# An antibody Fv against a FimD/PapC C-terminal domain

A glutamate lay at the heart of the site, accompanied by two methionines and a cluster of basic side chains. It belonged to the target, a FimD/PapC C-terminal domain-containing protein from Enterobacteriaceae.

Target sequence: VLLAVKMADGGIPPMGAEVMNSEGAVIGMVGQGGQVYARISTPSGSLLVRWGKGANRRCRVPYQFDMHSPENVIYLTTTCERK

Starting Fv: VH: QVQLQQWGAGLLKPSETLSLTCAVYGGSVSDDYWSWIRQPPGKGLEWIGEINFEEIRTYNPSLKSRVTISVDTSKNQFSLKLSSVTAADTAVYYCARGRAGTIDYALSNWGQGTLVTVSS VL: DVVMTQSPLSLPVTPGEPASISCRSSQSLLLFFNIYMLDWYLQKPGQSPQLLIYLASNRASGVPDRFSGSGSGTDFTLKISRVEAEDVGVYYCMQRLEFPRTFGQGTKVEIK

This is the structural model for those sequences.
Amino acid sequence: VLLAVKMADGGIPPMGAEVMNSEGAVIGMVGQGGQVYARISTPSGSLLVRWGKGANRRCRVPYQFDMHSPENVIYLTTTCERK
Amino acid sequence: QVQLQQWGAGLLKPSETLSLTCAVYGGSVSDDYWSWIRQPPGKGLEWIGEINFEEIRTYNPSLKSRVTISVDTSKNQFSLKLSSVTAADTAVYYCARGRAGTIDYALSNWGQGTLVTVSS
Amino acid sequence: DVVMTQSPLSLPVTPGEPASISCRSSQSLLLFFNIYMLDWYLQKPGQSPQLLIYLASNRASGVPDRFSGSGSGTDFTLKISRVEAEDVGVYYCMQRLEFPRTFGQGTKVEIK
């Protein structure tokens, strides 16, 4: 799954940032332009994007999509929310 | 450079609780992945579990009912408890750190190891 | 659990000669693209394990360039281009794609 992600202030997470699910597994990474590549197995949830120490270097990405899509790659535009 | 020093009781009787502490120097226990790994004498490595910067705890299913991993941010330490030990729990126990923030982390820092012997 | 199988389990080597260690996983370790969640560790006699290779092919800081990692999918290889006496010990691969994290059985490298 590919997610286009922006932070609330209009910035983007840095390339290479880790993406973690609610179970603590690293399931993806941030690519160029704030794109999040993630191995998602549920139709909805929240991802944690982290690129450094402290709360100001992480943000959360809520997602919801249709797992019955005919496409192999699911694209979503969403906001990475601090806290 | 992050360094880990570990300690705890090295001799236990069956049914007691193993308790080990790992102190973190040159980094913060609230920022990374903190793991415990054990190695029975003459054998290979077994991952026990980890606690991450969100305090999400993940344990090896083979030990899950007996294992607790905790952090103490005021002392910059994390700990392992393993209840109801038997002779099969005799091993050298290691703490280890994986740096968070990129997908390229691995267990880059290891404690010195603590031999825990459970008498038969 | 993802099973990690190393071969050989014992590897006697002559100093100056190359060495090769295989690690096979019971399922693909691919995260995305060509990124594989497979690391290699060396445990020298009497010491804690130390990281050698992360993400299948990247040398950790301070690791000599005679060590290299390669592989994809389920099959991974650690190579030592010219073995030195200080390279003796037990080599472990470890996967970190899935919980629980799992290690191979270890490959003991020793000078013959």

All structures and binding effects were computed rather than measured. Numbering is sequential along each chain; binder residues carry VH or VL, and unprefixed residues are the target's.

Initially, VH Y33 and VH G101 hydrogen-bonded to that glutamate, E18. VH D31 and VH E54 paired with R50, R58 and R60, while VL CDR1 covered I27, G28, M29 and Y37. Each design was built from the best design so far, and its substitutions were carried forward only where stated.

## The VH loops and VL CDR1

Design 1 combined Y to R at VH position 33, I to V at VH position 56 and L to P at VL position 31. With these adopted, the target was predicted to be held far more weakly. The original residues had met E18, E23/G24 and I27/G28, respectively. No reliable pose emerged, so the damage could not be assigned to one patch.

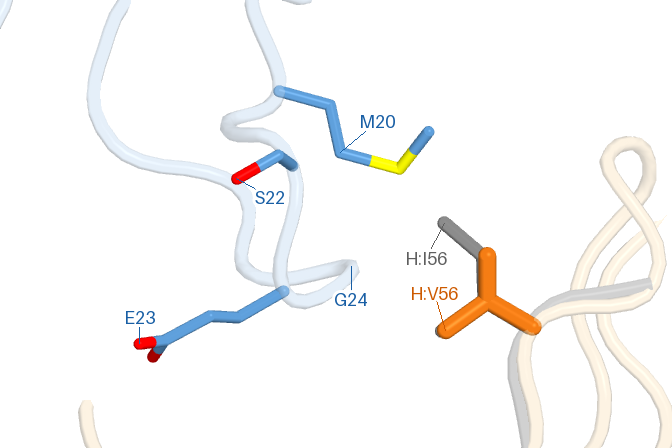
VH I to V at position 56, overlaid on the earlier pose, with the old side chain gray, the new one orange and target M20, E23 and G24 blue. Only one of the repeated predictions is pictured each time, with dashes for its possible hydrogen bonds; the text goes by what most predictions agree on, which may be fewer bonds.

Design 2 introduced A to G at VH position 100 and F to V at VL position 32, and the modelled interaction strengthened. VH A100 had rested against R50, which glycine only grazed. The VL phenylalanine had spanned G28 and Y37 through R39, whereas valine settled against M29 and Y37. VH Y33 also gained M20. Smaller side chains may have eased the fit, and both were kept.

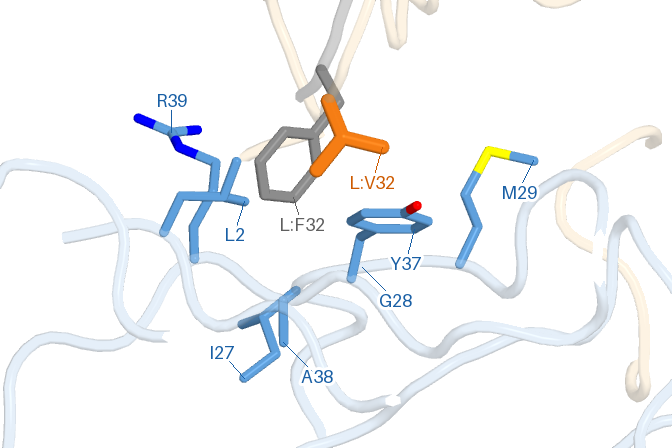
VL F to V at position 32, with target G28, M29, Y37 and R39.

Following G to R at VH position 100 and L to N at VL position 30, the complex of design 3 was predicted to be much less stable. The arginine sat near R50 and K53, probably repelling them, and VH G101 lost its hydrogen bond to E18. The VL substitution gave up only a faint contact with R39.

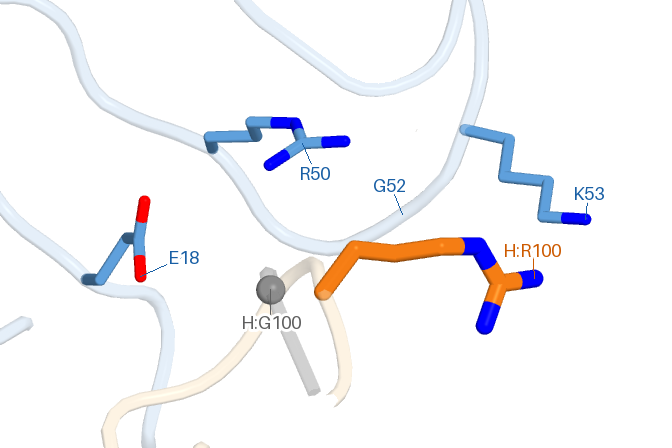
VH G to R at position 100, with target E18, R50 and K53.

In design 4, with D to T at VH position 32, L to F at VL position 31 and F to I at VL position 33, predicted recognition was far poorer. VH D32 had made no lasting contact, but VL L31 had covered I27 and G28, and VL F33 had leaned on Y37. Reshaping both neighbours may have spoiled that fit, although the new pose was too uncertain to tell.

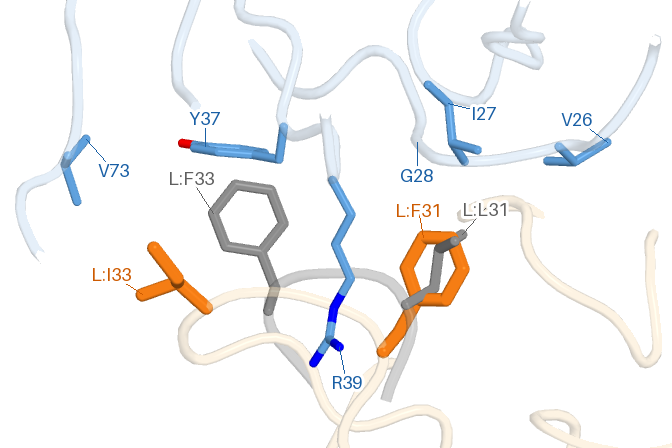
VL L to F at position 31 and F to I at position 33, with target I27, G28 and Y37.

## The rim and the I27 strand

Design 5 carried N to D at VH position 52 and L to E at VL position 97, which made the Fv bind much worse in the prediction. VH N52 had brushed M20 and G24, and VL L97 had brushed R39. An acid near R39 might seem attractive, but no dependable pose resulted, and these light contacts did not explain the loss.

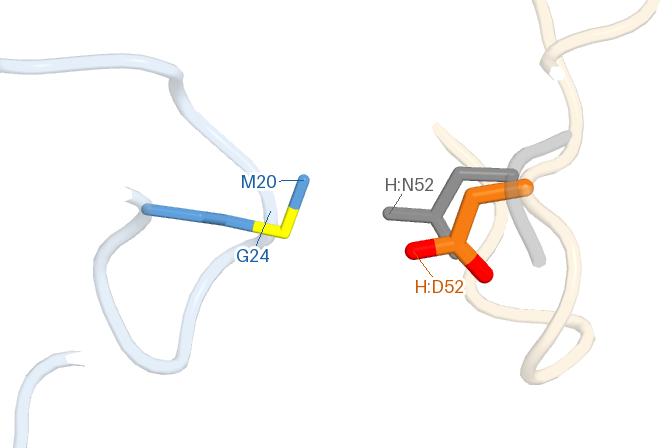
VH N to D at position 52, overlaid on the earlier pose beside target M20 and G24.

For design 6, L to A at VL position 31 and F to I at VL position 33, predicted affinity was severely compromised. The new side chains could not be placed reliably. Both were smaller, so they plausibly covered less of I27, G28 and Y37.

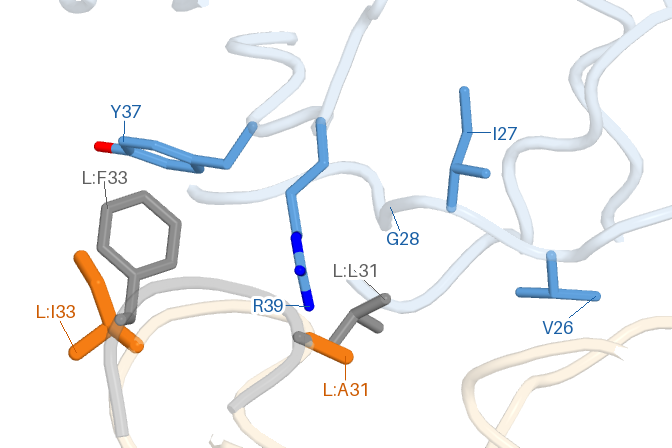
VL L to A at position 31 and F to I at position 33, with target I27, G28 and Y37.

With T to K at VH position 58 and L to Y at VL position 31, design 7 was expected to hold the target far more weakly. The threonine had skimmed E23, and the leucine had lain against I27 and G28. A hydroxyl may have suited that nonpolar patch poorly, but without a trustworthy pose the lysine remained equally suspect.

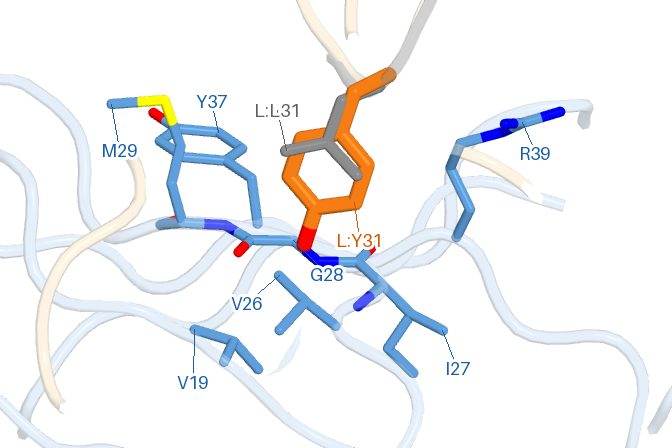
VL L to Y at position 31, overlaid on the earlier pose near target V26, I27 and G28.

## E18 and the flanking patches

Once design 8 introduced Y to R at VH position 33 and T to V at VH position 58, the computed interaction strengthened. Arginine replaced the tyrosine's hydrogen bond to E18 with a salt bridge, although VH G101 lost its own bond there. Valine, like threonine, hardly reached E23, making charge pairing the likelier cause. Both were kept. The same arginine had appeared in design 1, so its effect evidently depended on the surrounding sequence.

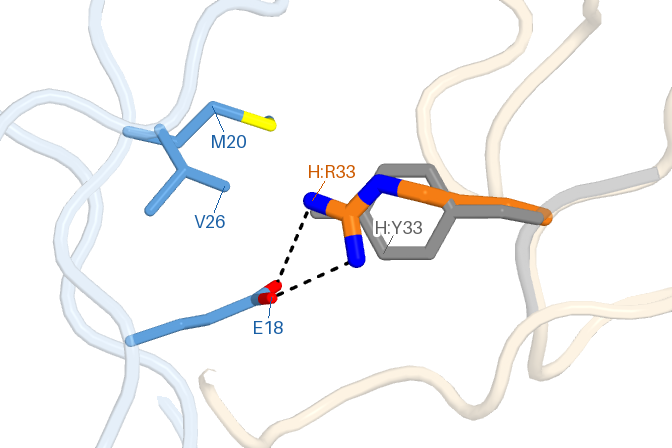
VH Y to R at position 33, with target E18, M20 and V26.

Following E to G at VH position 54, L to V at VL position 31 and F to K at VL position 33, design 9 gave a much less stable predicted complex. Its pose was unresolved. Glycine could not replace the glutamate's salt bridges to R58 and R60, and lysine put a charge where a ring had covered M29, G31 and Y37. Either could have been costly, as could shortening VL L31.

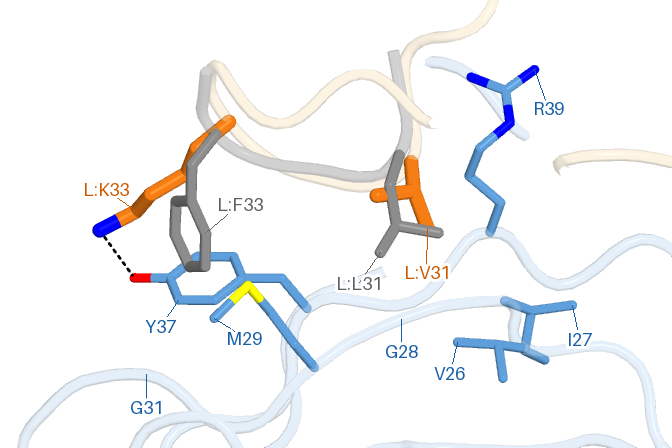
VL L to V at position 31 and F to K at position 33, with target I27, M29 and Y37.

## VH CDR3 and its VL neighbours

In design 10, with G to S at VH position 101 and A to G at VH position 106, predicted recognition was essentially unchanged. Serine rested on G52, which glycine had only skirted, while VH F53 lost contact with E18. VH position 106 made no steady contact in either form.

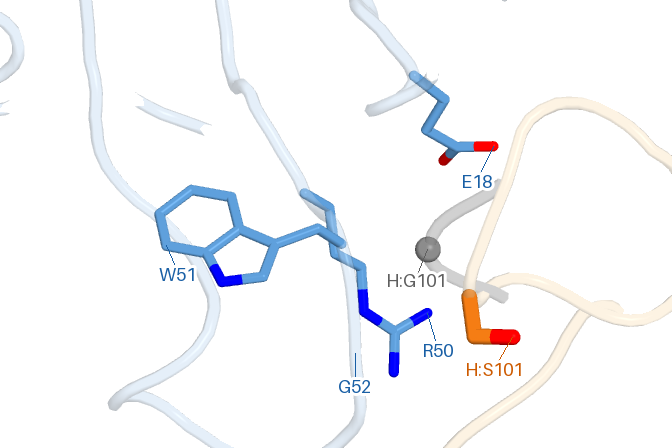
VH G to S at position 101, with target E18, R50, W51 and G52.

Design 11 paired G to S at VH position 101 with L to F at VH position 107, and was modelled to bind about as well as the best design so far. Serine again met G52, and neither residue at VH position 107 engaged the target. A new backbone hydrogen bond from VH G100 to R50 came alongside lost packing in VH CDR2.

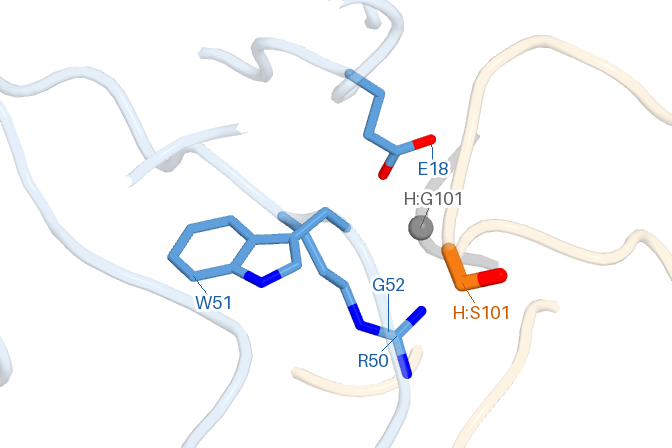
VH G to S at position 101, beside target E18 and R50 through G52.

For design 12, G to M at VH position 101, Y to S at VH position 105 and I to L at VL position 35, computed affinity fell sharply. Methionine reached G52 and K53, and leucine met M29, but serine abandoned the tyrosine's contact with V26. Losing that ring, or crowding the loop with methionine, may have outweighed the added contacts.

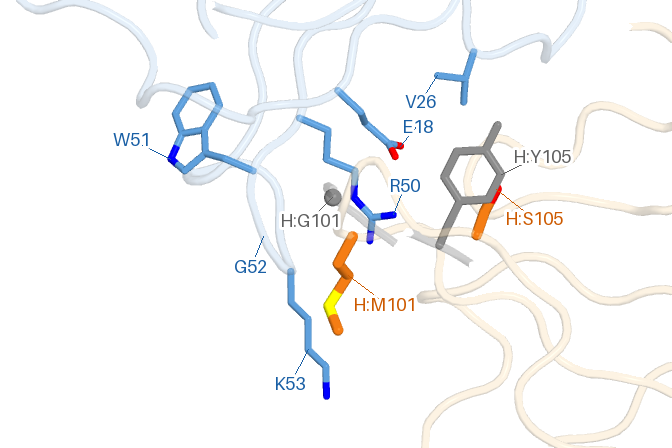
VH G to M at position 101 and Y to S at position 105, with target V26, G52 and K53.

With T to S at VH position 102, L to F at VH position 107 and L to F at VL position 31, design 13 was predicted to hold the target more tightly. Serine, like threonine, lay lightly against G16 and E18, but neighbouring VH G101 regained its backbone hydrogen bond to E18. VL F31 covered V26 through G28 as leucine had, and VH F107 made no steady contact. The restored bond or the broader ring may have helped, though neither was isolated. All three substitutions were kept.

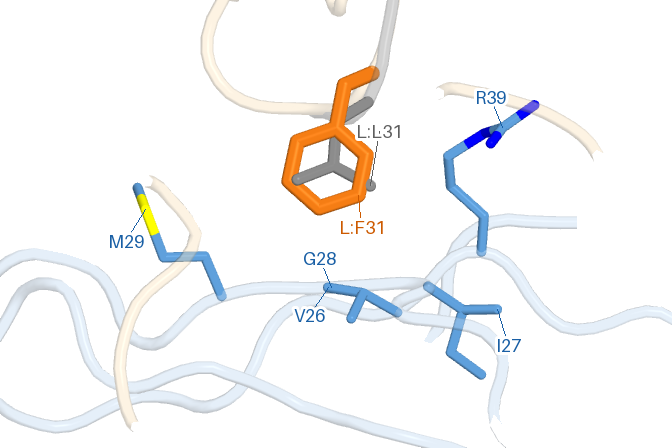
VL L to F at position 31, with target V26, I27 and G28.

## The charged surface facing VH

Following D to G at VH position 31, R to F at VH position 33 and L to R at VL position 97, the modelled complex of design 14 was far less stable. Glycine kept the backbone bond to R50 but lost the salt bridge to K53, which VH D32 took up. Phenylalanine could not pair with E18, and VL R97 pressed a like charge against R39. Poorer charge matching was the probable cause.

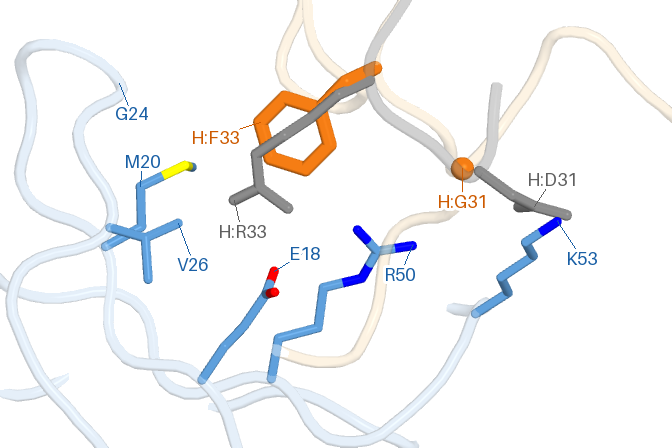
VH D to G at position 31 and R to F at position 33, with target E18, R50 and K53.

In design 15, with D to E at VH position 31, R to W at VH position 33 and I to V at VH position 103, predicted recognition was much poorer. Glutamate bridged to R50 and R58 instead of K53, and valine preserved the contacts with E18 and M29. Tryptophan lay against M20 and V26, suggesting that nonpolar contact could not repay the lost E18 salt bridge.

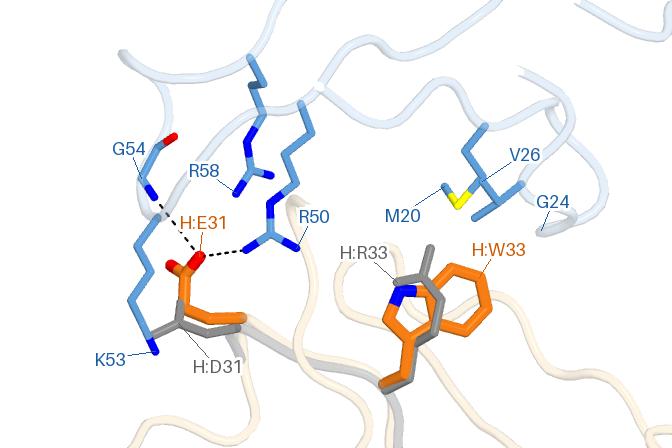
VH D to E at position 31 and R to W at position 33, with target M20, V26, R50 and R58.

Design 16 carried F to W at VH position 53 and G to K at VH position 100, which made computed binding far worse. Tryptophan retained M20 and R50 but lost E18. Lysine lay against R50, and the bond from VH G101 to E18 disappeared. This echoed design 3 and suggested that a long cation fitted badly here.

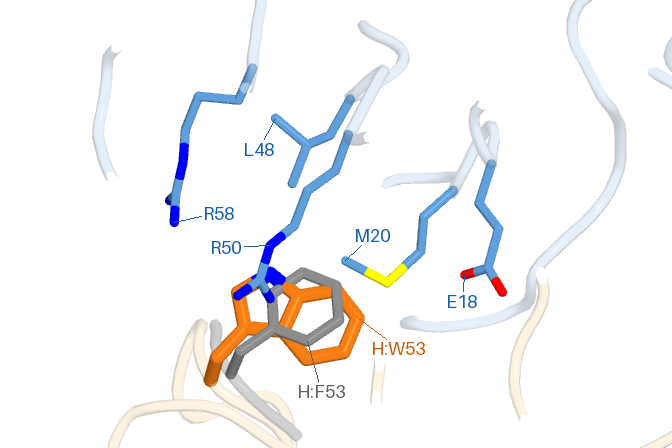
VH F to W at position 53, with target E18, M20 and R50.

For design 17, E to D at VH position 54 and G to S at VH position 101, predicted affinity was reduced. The shorter acid kept R58 but no longer reached R60, M20 or L48. Serine, apparently tolerated earlier, now came with loss of the backbone bond to E18, a bond the parent of designs 10 and 11 had lacked.

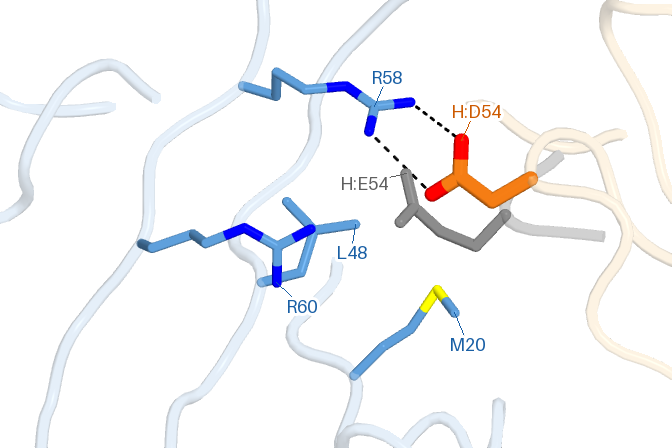
VH E to D at position 54, with target M20, L48, R58 and R60.

With R to Y at VH position 33, S to T at VH position 102 and N to D at VL position 34, design 18 was expected to hold the target more weakly. Tyrosine exchanged the E18 salt bridge for a hydrogen bond. Threonine kept the same faint contacts as serine, and VL position 34 remained unengaged, so losing arginine seemed the likeliest explanation.

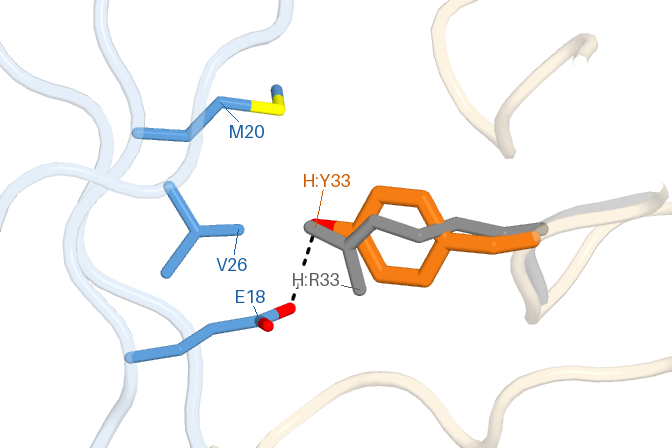
VH R to Y at position 33, with target E18, M20 and V26.

## The whole interface

Design 13 was the best overall, with a confidently modelled interface and far better predicted binding than the start. It had acquired VH R33, VH V58, VH G100, VH S102, VH F107, VL F31 and VL V32.

Final Fv: VH: QVQLQQWGAGLLKPSETLSLTCAVYGGSVSDDRWSWIRQPPGKGLEWIGEINFEEIRVYNPSLKSRVTISVDTSKNQFSLKLSSVTAADTAVYYCARGRGGSIDYAFSNWGQGTLVTVSS VL: DVVMTQSPLSLPVTPGEPASISCRSSQSLLFVFNIYMLDWYLQKPGQSPQLLIYLASNRASGVPDRFSGSGSGTDFTLKISRVEAEDVGVYYCMQRLEFPRTFGQGTKVEIK

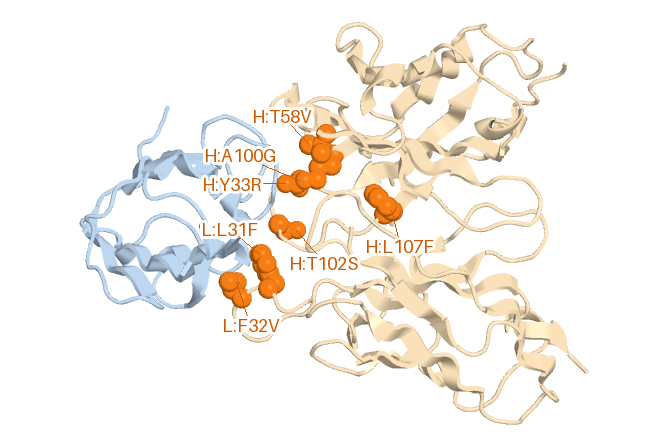
The final complex, with the target pale blue, the binder pale orange and side chains differing from the start as orange spheres.

The predictions favored matched charges: VH R33 against E18, VH D31 beside R50 and K53, and VH E54, long enough to reach both R58 and R60. They also favored a compact VH CDR3, with VH G100 beside R50 and the VH G101 backbone bonded to E18. Nonpolar side chains completed the interface, with VH F53 on M20, VH I103 on M29, VH Y105 on V26, VL F31 along V26 through G28, and VL F33 on M29 and Y37.

Because substitutions came in groups, these preferences remained inferences. The predictions argued against long cations at VH position 100, replacing VH R33 with an aromatic residue, shortening VH E54 and removing the ring of VL F33.